Designing a minibinder against a DUF86 protein

The target is a DUF86 domain-containing protein from Cyanophyceae.

Target sequence: MSQFNTSVIWRRLEKISSLIARLKKFNTMTLTDYLESEDNQLIAERLIQLCAEAALDINKYLLSQLGILENRAHWTNKDYFLEASHQKILTSEVARELADAASMRNILVHLYLDINPEIVFNSIHKSIRYYPLYVSQIAEYLDSLRGD

Starting binder sequence: SEEDERNFRRLLAVALNFFDLPPDAKAVLRDNLEKGGDAEEFKKAVKEIIKGLDTSTETGKQLARLLLRAVKRKERIAAAKAAQ

Structure prediction before any mutation:
């Protein structure tokens, strides 16, 4: 802990902030409007993917710094979120909800040719709800390391 | 310290960027982020903001915790200034 670099984490939190601000533009969009715009579908998919990647990077870095990664060669993206909850970095609700979103990231990366846009549309709203809580919980954790 | 100032600003930025706040709450947080201000006035303002939150929700709980932590940092900044 004494040598770990929190500025790396803060930069990723800032990235999530900018990505969520862009996703919020979809809050006023109906499903019908979303389904009629291939451009909006591509933008949303990419924004969701980038949010998940930033959060996974943060989780992996924090758990590595805590020495928690032994015997984790077979961990899925979900496991990184669930373990952050076990370490009391995230609440169980935030960890569970974002673990599901991280599973979608694998679909977007590996199966990009056939994605159900209704599922992506619902994931936009989940992302807008839960990433602010994630960012706040990470920020609180980092602040607590400064000797409260 | 400079670290306390930085942490204070970071906590306020998270509140402003990620939570839906009434305009008067936003103005308080933005003024303190940009201009600073009196720690006791900030604490009073935060208490009023928290009174308006629905703390039965995860969002309300998390925002309240974030703002109270910001108050602690602001108080430490004020204490350090008084010791100078």
């Amino acid at each position: 802990m004494s040598q770990f670099n929190t500025s790396v984490i803060w930069r990723r939190l800032e990235k999530i902030s900018s990505l969520i601000a862009r996703l919020k533009k979809f809050n006023t969009m109906t499903l019908t409007d979303y389904l009629e715009s291939e451009d909006n579908q591509l933008i949303a998919e990419r924004l969701i993917q980038l949010c998940a990647e930033a959060a996974l990077d943060i989780n992996k870095y924090l758990l590595s710094q805590l020495g928690i990664l032994e015997n984790r060669a077979h961990w899925t993206n979900k496991d990184y979120f669930l373990e952050a909850s076990h370490q009391k970095i995230l609440t169980s609700e935030v960890a569970r909800e974002l673990a599901d979103a991280a599973s979608m990231r694998n679909i977007l990366v590996h199966l990009y040719l056939d994605i159900n846009p209704e599922i992506v549309f619902n994931s936009i709203h989940k992302s807008i709800r839960y990433y602010p809580l994630y960012v706040s919980q990470i920020a609180e954790y980092l602040d607590s390391l400064r000797g409260d | 310290s400079e670290e306390d100032e930085r942490n204070f600003r970071r906590l306020l930025a998270v509140a402003l960027n990620f939570f839906d706040l009434p305009p008067d709450a936003k103005a308080v947080l933005r003024d303190n982020l940009e201009k600073g201000g009196d720690a006791e006035e900030f604490k009073k303002a935060v208490k009023e903001i928290i009174k308006g939150l629905d703390t039965s929700t995860e969002t309300g709980k998390q925002l309240a915790r974030l703002l109270l932590r910001a108050v602690k940092r602001k108080e430490r900044i004020a204490a350090a200034k008084a010791a100078q």

Every structure and outcome described here is a model's prediction, and none comes from an experiment.

The first candidate makes the replacements F18->P and F19->D in the starting binder. F18, in helix 1, rests against the target's S17, I20, P132 and V135, and the loop residue F19 against its L133 and S136. Would this candidate outcompete its parent, the best design so far? No, it is predicted to lose badly, with no reliable binding position, so the parent stays. Proline probably distorts the helix, while aspartate brings charge to a largely nonpolar patch.

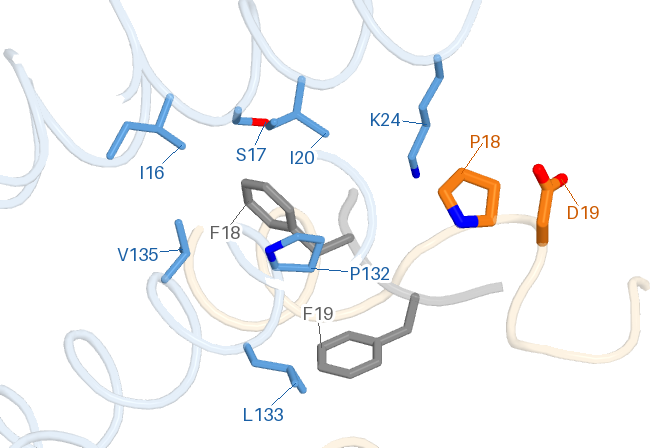
F18->P and F19->D on the parent's pose near target I20, P132 and L133, with old side chains gray, new ones orange and target residues blue. In every panel, a dashed line is a polar contact in that particular model; the text follows the consensus of the predictions, so the two can differ.

In the binder's helix 4, A64 has no lasting target contact, while R73 forms a salt bridge with target D143 and a hydrogen bond to its backbone. Are A64->K and R73->L likely to strengthen binding? Yes, the prediction improves, and this candidate becomes the parent. L73 lies against D143, K64 makes no stable contact, and binder R76 now sits near the similarly charged target R146. Leucine packing or an indirect effect of lysine could be responsible.

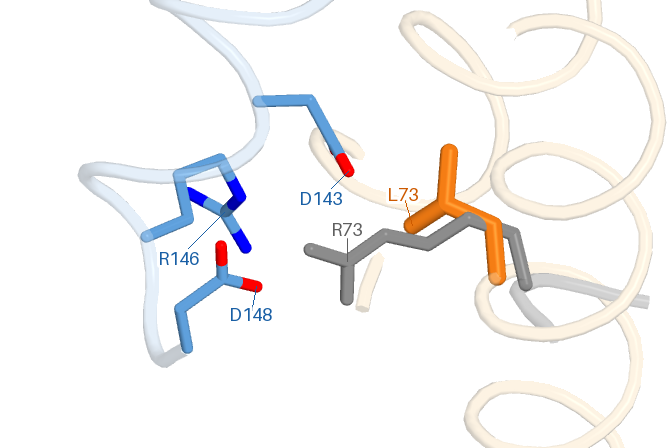
R73->L beside target D143, R146 and D148.

On helix 1, binder R10 leans on target W10, and binder V14 on target V135 and S136. With R10->S and V14->S, would the complex be more or less stable? Far less stable, the model predicts, and it finds no convincing placement. Two small polar serines probably cover too little of this surface.

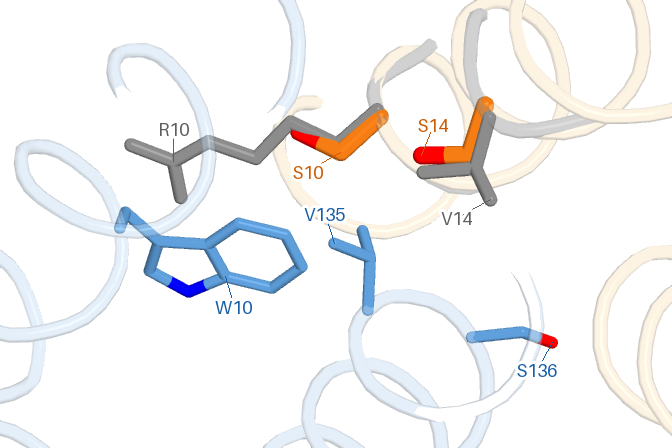
R10->S and V14->S on the parent's pose, with target W10, V135 and S136.

Now take D4->Y and L11->W in helix 1, where the parent's D4 forms a salt bridge with target R146 and its L11 meets target A139. Would this candidate beat the parent to the target? No, it is expected to lose heavily, and its position is uncertain. Tryptophan may be too bulky opposite A139, and tyrosine gives up the charge pair.

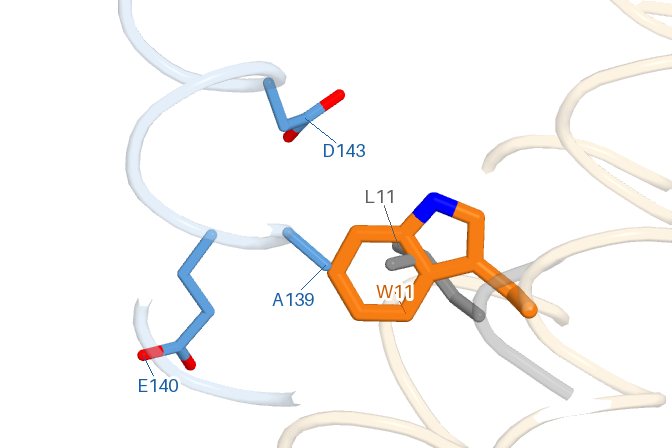
L11->W with target A139, E140 and D143.

Binder E3 pairs with target R146, while binder R69, in helix 4, lies along target E140, D143 and S144 and forms salt bridges with D143 and D148. Should E3->N with R69->V tighten binding? No, predicted binding weakens. N3 has no steady partner, V69 keeps only D143, and the binder shifts, pulling its L11 and V14 off their contacts. The lost salt bridges may have held the helices in register.

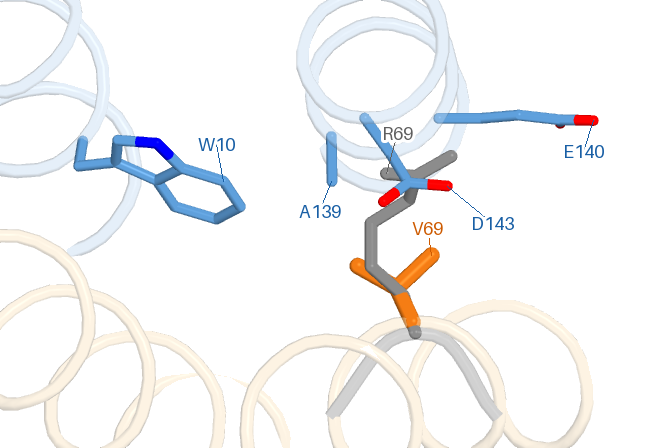
R69->V near target A139, E140 and D143, with the parent laid onto the candidate's pose.

Suppose R69->K goes in alone, at that same binder position facing target E140, D143, S144 and D148. Does the complex gain or lose stability? It is predicted to lose a great deal, leaving no dependable pose. Positive charge alone seems insufficient, and arginine's broad, forked tip may span the acidic groups better. The contacts do not explain why lysine costs more than the preceding pair with valine.

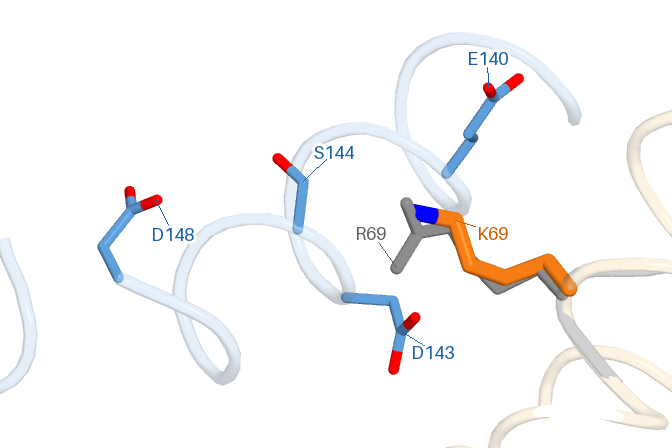
R69->K among target E140, D143, S144 and D148.

Another candidate combines D4->E, L11->D, Q62->E and R69->E. Binder Q62, in helix 4, touches target L133 and hydrogen-bonds to S136, Q137 and E140, while binder D4, L11 and R69 meet target R146, A139 and the acids around D143, respectively. Could it outcompete the parent? No, it falls far behind in the prediction and cannot be placed reliably. The target's E140 and D143 probably repel the added acids.

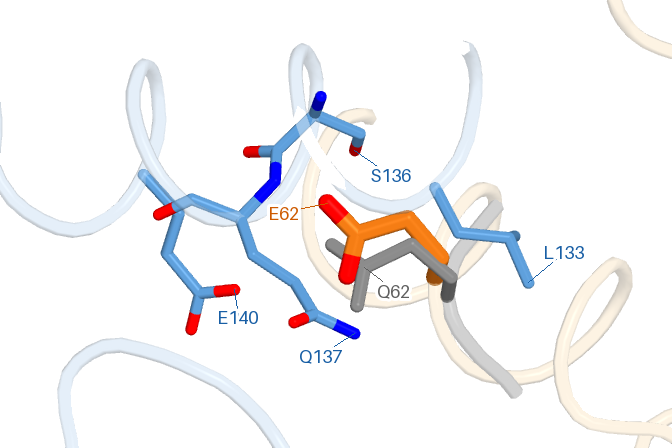
Q62->E on the parent's pose, with target L133, S136, Q137 and E140.

Consider D4->N, R10->P, F18->I and R76->A. Binder D4 and R76 lie by target R146, binder R10 on target W10, and binder F18 in the patch around target I20. Is stronger binding likely? No, modelled binding is weaker. The binder shifts: its N4 only grazes R146, P10 meets target W10 and E14, I18 misses I20, and A76 has no regular contact. A lost salt bridge, a helical proline and isoleucine's shorter reach could each contribute.

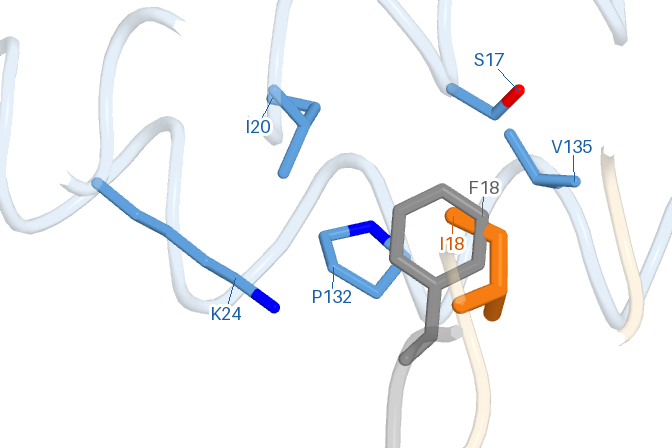
F18->I with target S17, I20, P132 and V135.

The parent's L73 rests on target D143. If L73->E is the only replacement, is the complex more or less stable? Much less stable, by prediction, with no trustworthy arrangement. Repulsion from D143 is a plausible cause in this parent, though its cost may depend on the surrounding charges.

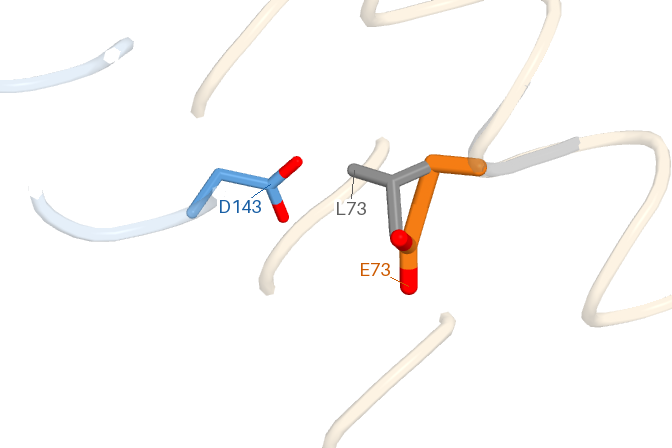
L73->E on the parent's pose beside target D143.

Binder R10 covers target W10, and binder F18 covers target S17, I20, P132 and V135. Would a candidate with R10->E and F18->Q displace the parent? No, it is predicted to lose by a wide margin, with no clear docking position. Glutamine probably suits the nonpolar patch poorly, although the charge reversal at binder position 10 may matter too.

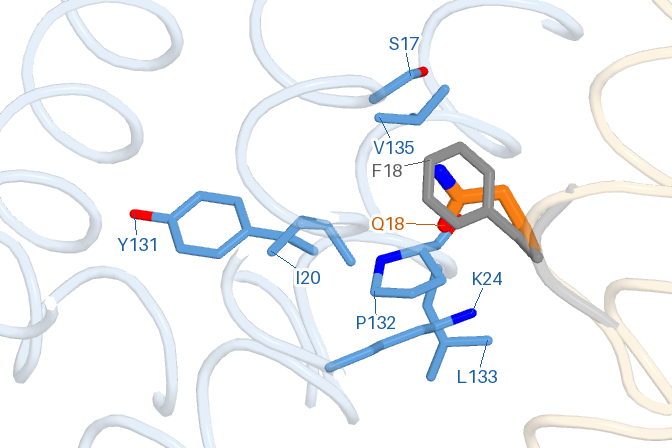
F18->Q on the parent's pose, with target S17, I20, P132 and V135.

Next come N7->R, R10->I, E58->Q and K72->N. In helix 1, binder N7 brushes target W10, D143 and R146, and binder R10 lies on W10. In helix 4, E58 hydrogen-bonds to target T91 near E93 and L133, and K72 pairs with target D148. Is this set likely to improve affinity? No, computed affinity drops sharply, and no pose is convincing. Arginine near R146 and the lost salt bridge may outweigh any relief of repulsion from E93.

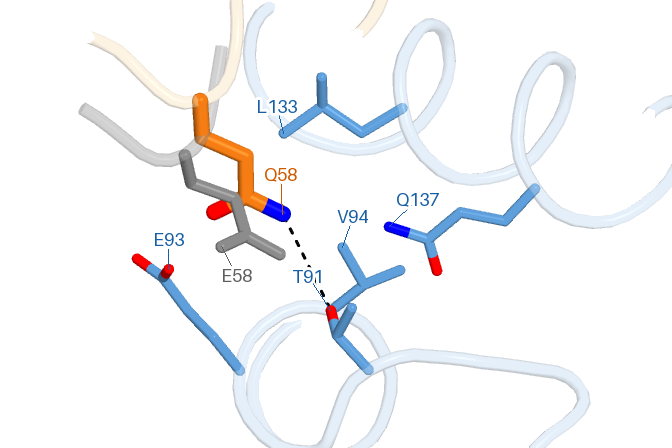
E58->Q with target T91, E93 and L133.

In helix 4, binder Q62 hydrogen-bonds to target S136, Q137 and E140, and binder R65 forms a salt bridge with E140. Would Q62->L and R65->Y raise or lower the complex's stability? They lower it, according to the model. L62 meets target P132 and S136, and Y65 hydrogen-bonds to target D143 and the backbone of A139, but the binder moves and its E3, D4 and L11 lose contacts. The new interactions apparently fail to replace the polar network.

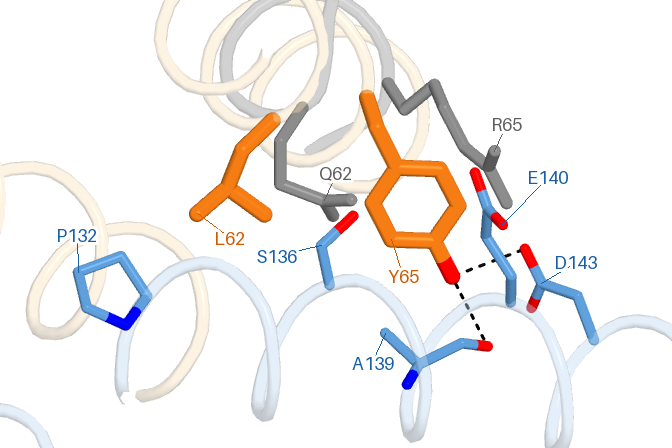
Q62->L and R65->Y near target S136, A139 and D143, with the parent laid onto the candidate's pose.

What about E3->K, D4->A, N7->K and R69->K? Binder E3 and D4 pair with target R146, binder N7 skims it, and binder R69 bridges target D143 and D148. Would this candidate win against the parent? No, a heavy loss is predicted, without a settled pose. R69->K was very costly alone, and lysines near R146 may add repulsion.

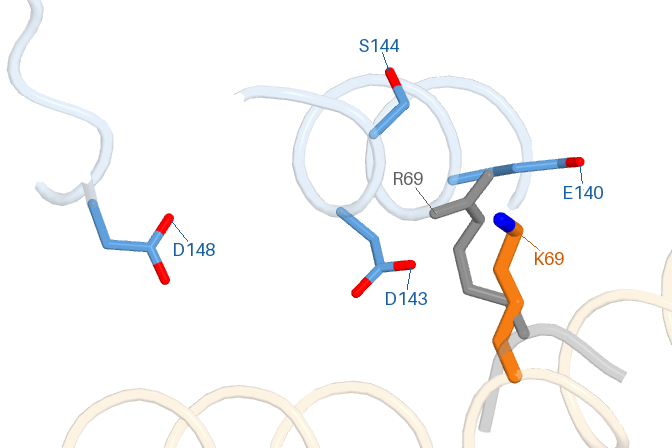
R69->K beside target E140, D143, S144 and D148.

The replacements D4->E, N7->S, F18->E and L73->Q alter two binder residues by target R146, one on the I20 patch and one on target D143. Are they likely to strengthen binding? No, predicted binding is far weaker, and the placement is unreliable. Burying glutamate at position 18 is a reasonable suspect, but its effect is not isolated.

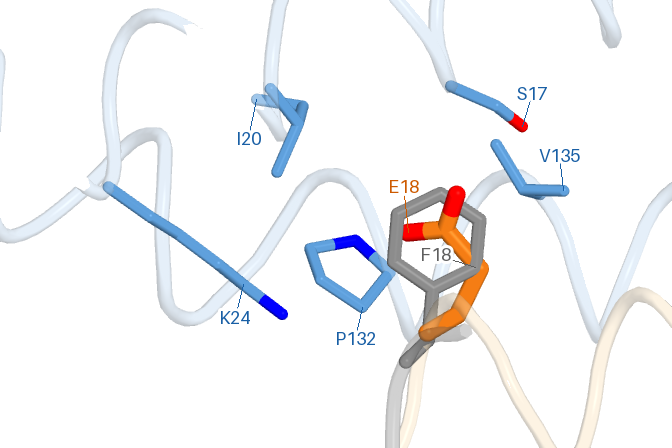
F18->E on the parent's pose, with target S17, I20, P132 and V135.

Binder E3 and D4 both form salt bridges with target R146. With just E3->K and D4->E, would the complex be more or less stable? Less stable, in the prediction. K3 touches target D148, E4 finds no lasting partner, and binder E58 loses target T91 and L133. Giving up both bridges probably hurts, and glutamate does not stand in for aspartate here.

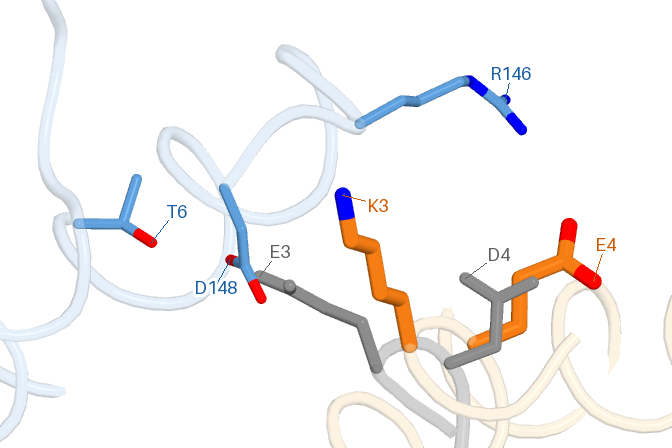
E3->K and D4->E with target T6, R146 and D148.

Return to binder L73, lying against target D143. Would the L73->Y candidate outcompete the parent? No, it is expected to lose badly, with no credible pose. The rigid ring may fit poorly where leucine and flexible arginine are accommodated, but the contacts do not settle the reason.

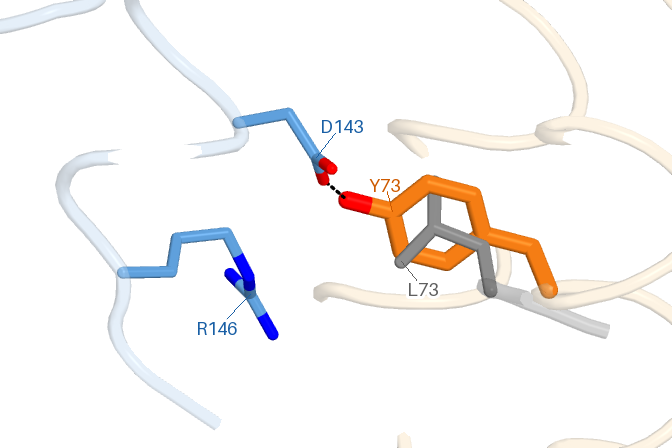
L73->Y beside target D143 and R146.

Now combine E3->A, F18->M, N32->H and L73->E. Binder E3 pairs with target R146, F18 occupies the target's I20 patch, N32 in helix 2 has no steady contact, and L73 meets target D143. Is tighter binding likely? Yes, predicted binding improves greatly, and this becomes the parent. M18 keeps phenylalanine's partners, A3 scarcely reaches R146, and H32 still lacks a partner. E73 stays against D143 but forms a salt bridge with R146. Binder N7 now rests on R146, and binder V14 reaches target W10.

Since L73->E alone fared so poorly, its effect evidently depends on its companions. Perhaps removing E3 frees R146 to pair with E73, while flexible methionine lets helix 1 settle. No single replacement can take the credit.

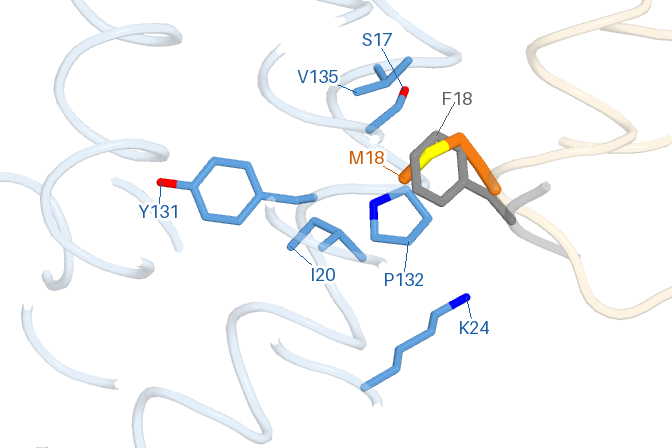
F18->M with target S17, I20, P132 and V135.

In this parent, binder N7 lies against target R146. If N7->S goes in, is the complex more or less stable? More stable, the model predicts, and the replacement is kept. The binder's S7 retains the contact and adds a hydrogen bond to R146, which probably explains the gain. Its earlier appearance alongside F18->E could not reveal this benefit.

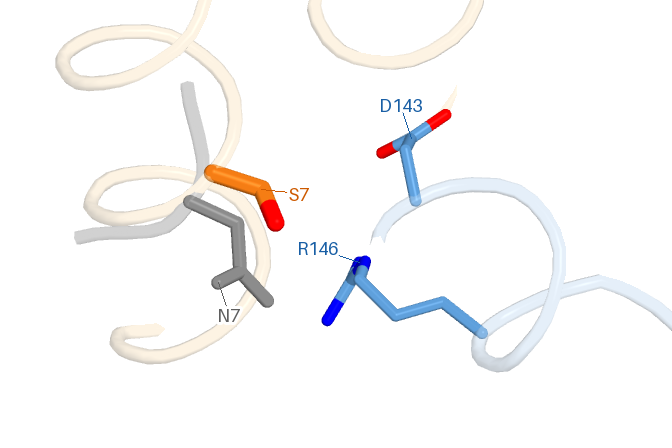
N7->S beside target D143 and R146.

That candidate is the best overall and is predicted to bind far better than the start, from which it differs by E3->A, N7->S, F18->M, N32->H, A64->K and R73->E.

Final binder sequence: SEADERSFRRLLAVALNMFDLPPDAKAVLRDHLEKGGDAEEFKKAVKEIIKGLDTSTETGKQLKRLLLRAVKEKERIAAAKAAQ

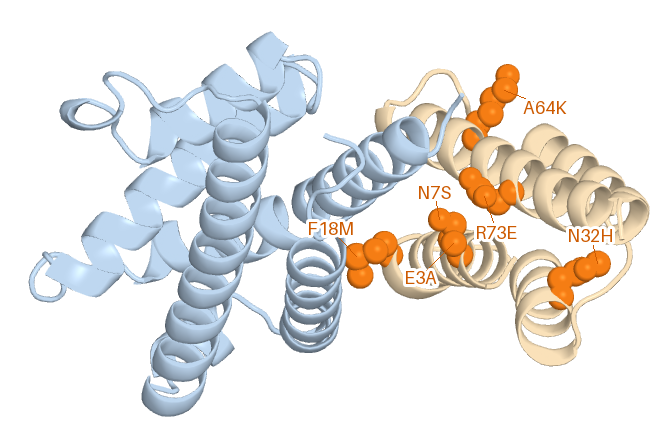
The whole final complex, with the target pale blue, the binder pale orange and side chains that differ from the start as orange spheres.

So what does this target want from a binder? The predictions favor a nonpolar face along helix 1 and the following loop: L11 against target A139, V14 against target W10, V135 and S136, methionine or phenylalanine at 18 against target S17, I20, P132 and V135, and F19 against target L133 and S136. The binder's long R10 side chain also covers W10.

Along helix 4, they favor polar partners: Q62 to hydrogen-bond with target S136, Q137 and E140, and arginines at 65 and 69 to pair with target E140 and D143. Around target R146, they favor the binder's D4, S7 and E73, with that glutamate favored only in designs that also carry A3, M18 and H32.

The predictions argue most directly against lysine at binder position 69, and against tyrosine or an unaccompanied switch to glutamate at 73. Less certainly, since these replacements came in groups, they disfavor proline in helix 1, polar or acidic side chains on the nonpolar face, tryptophan at 11, added positive charge near target R146, and acids at binder positions 62 and 69, facing the target's E140 and D143.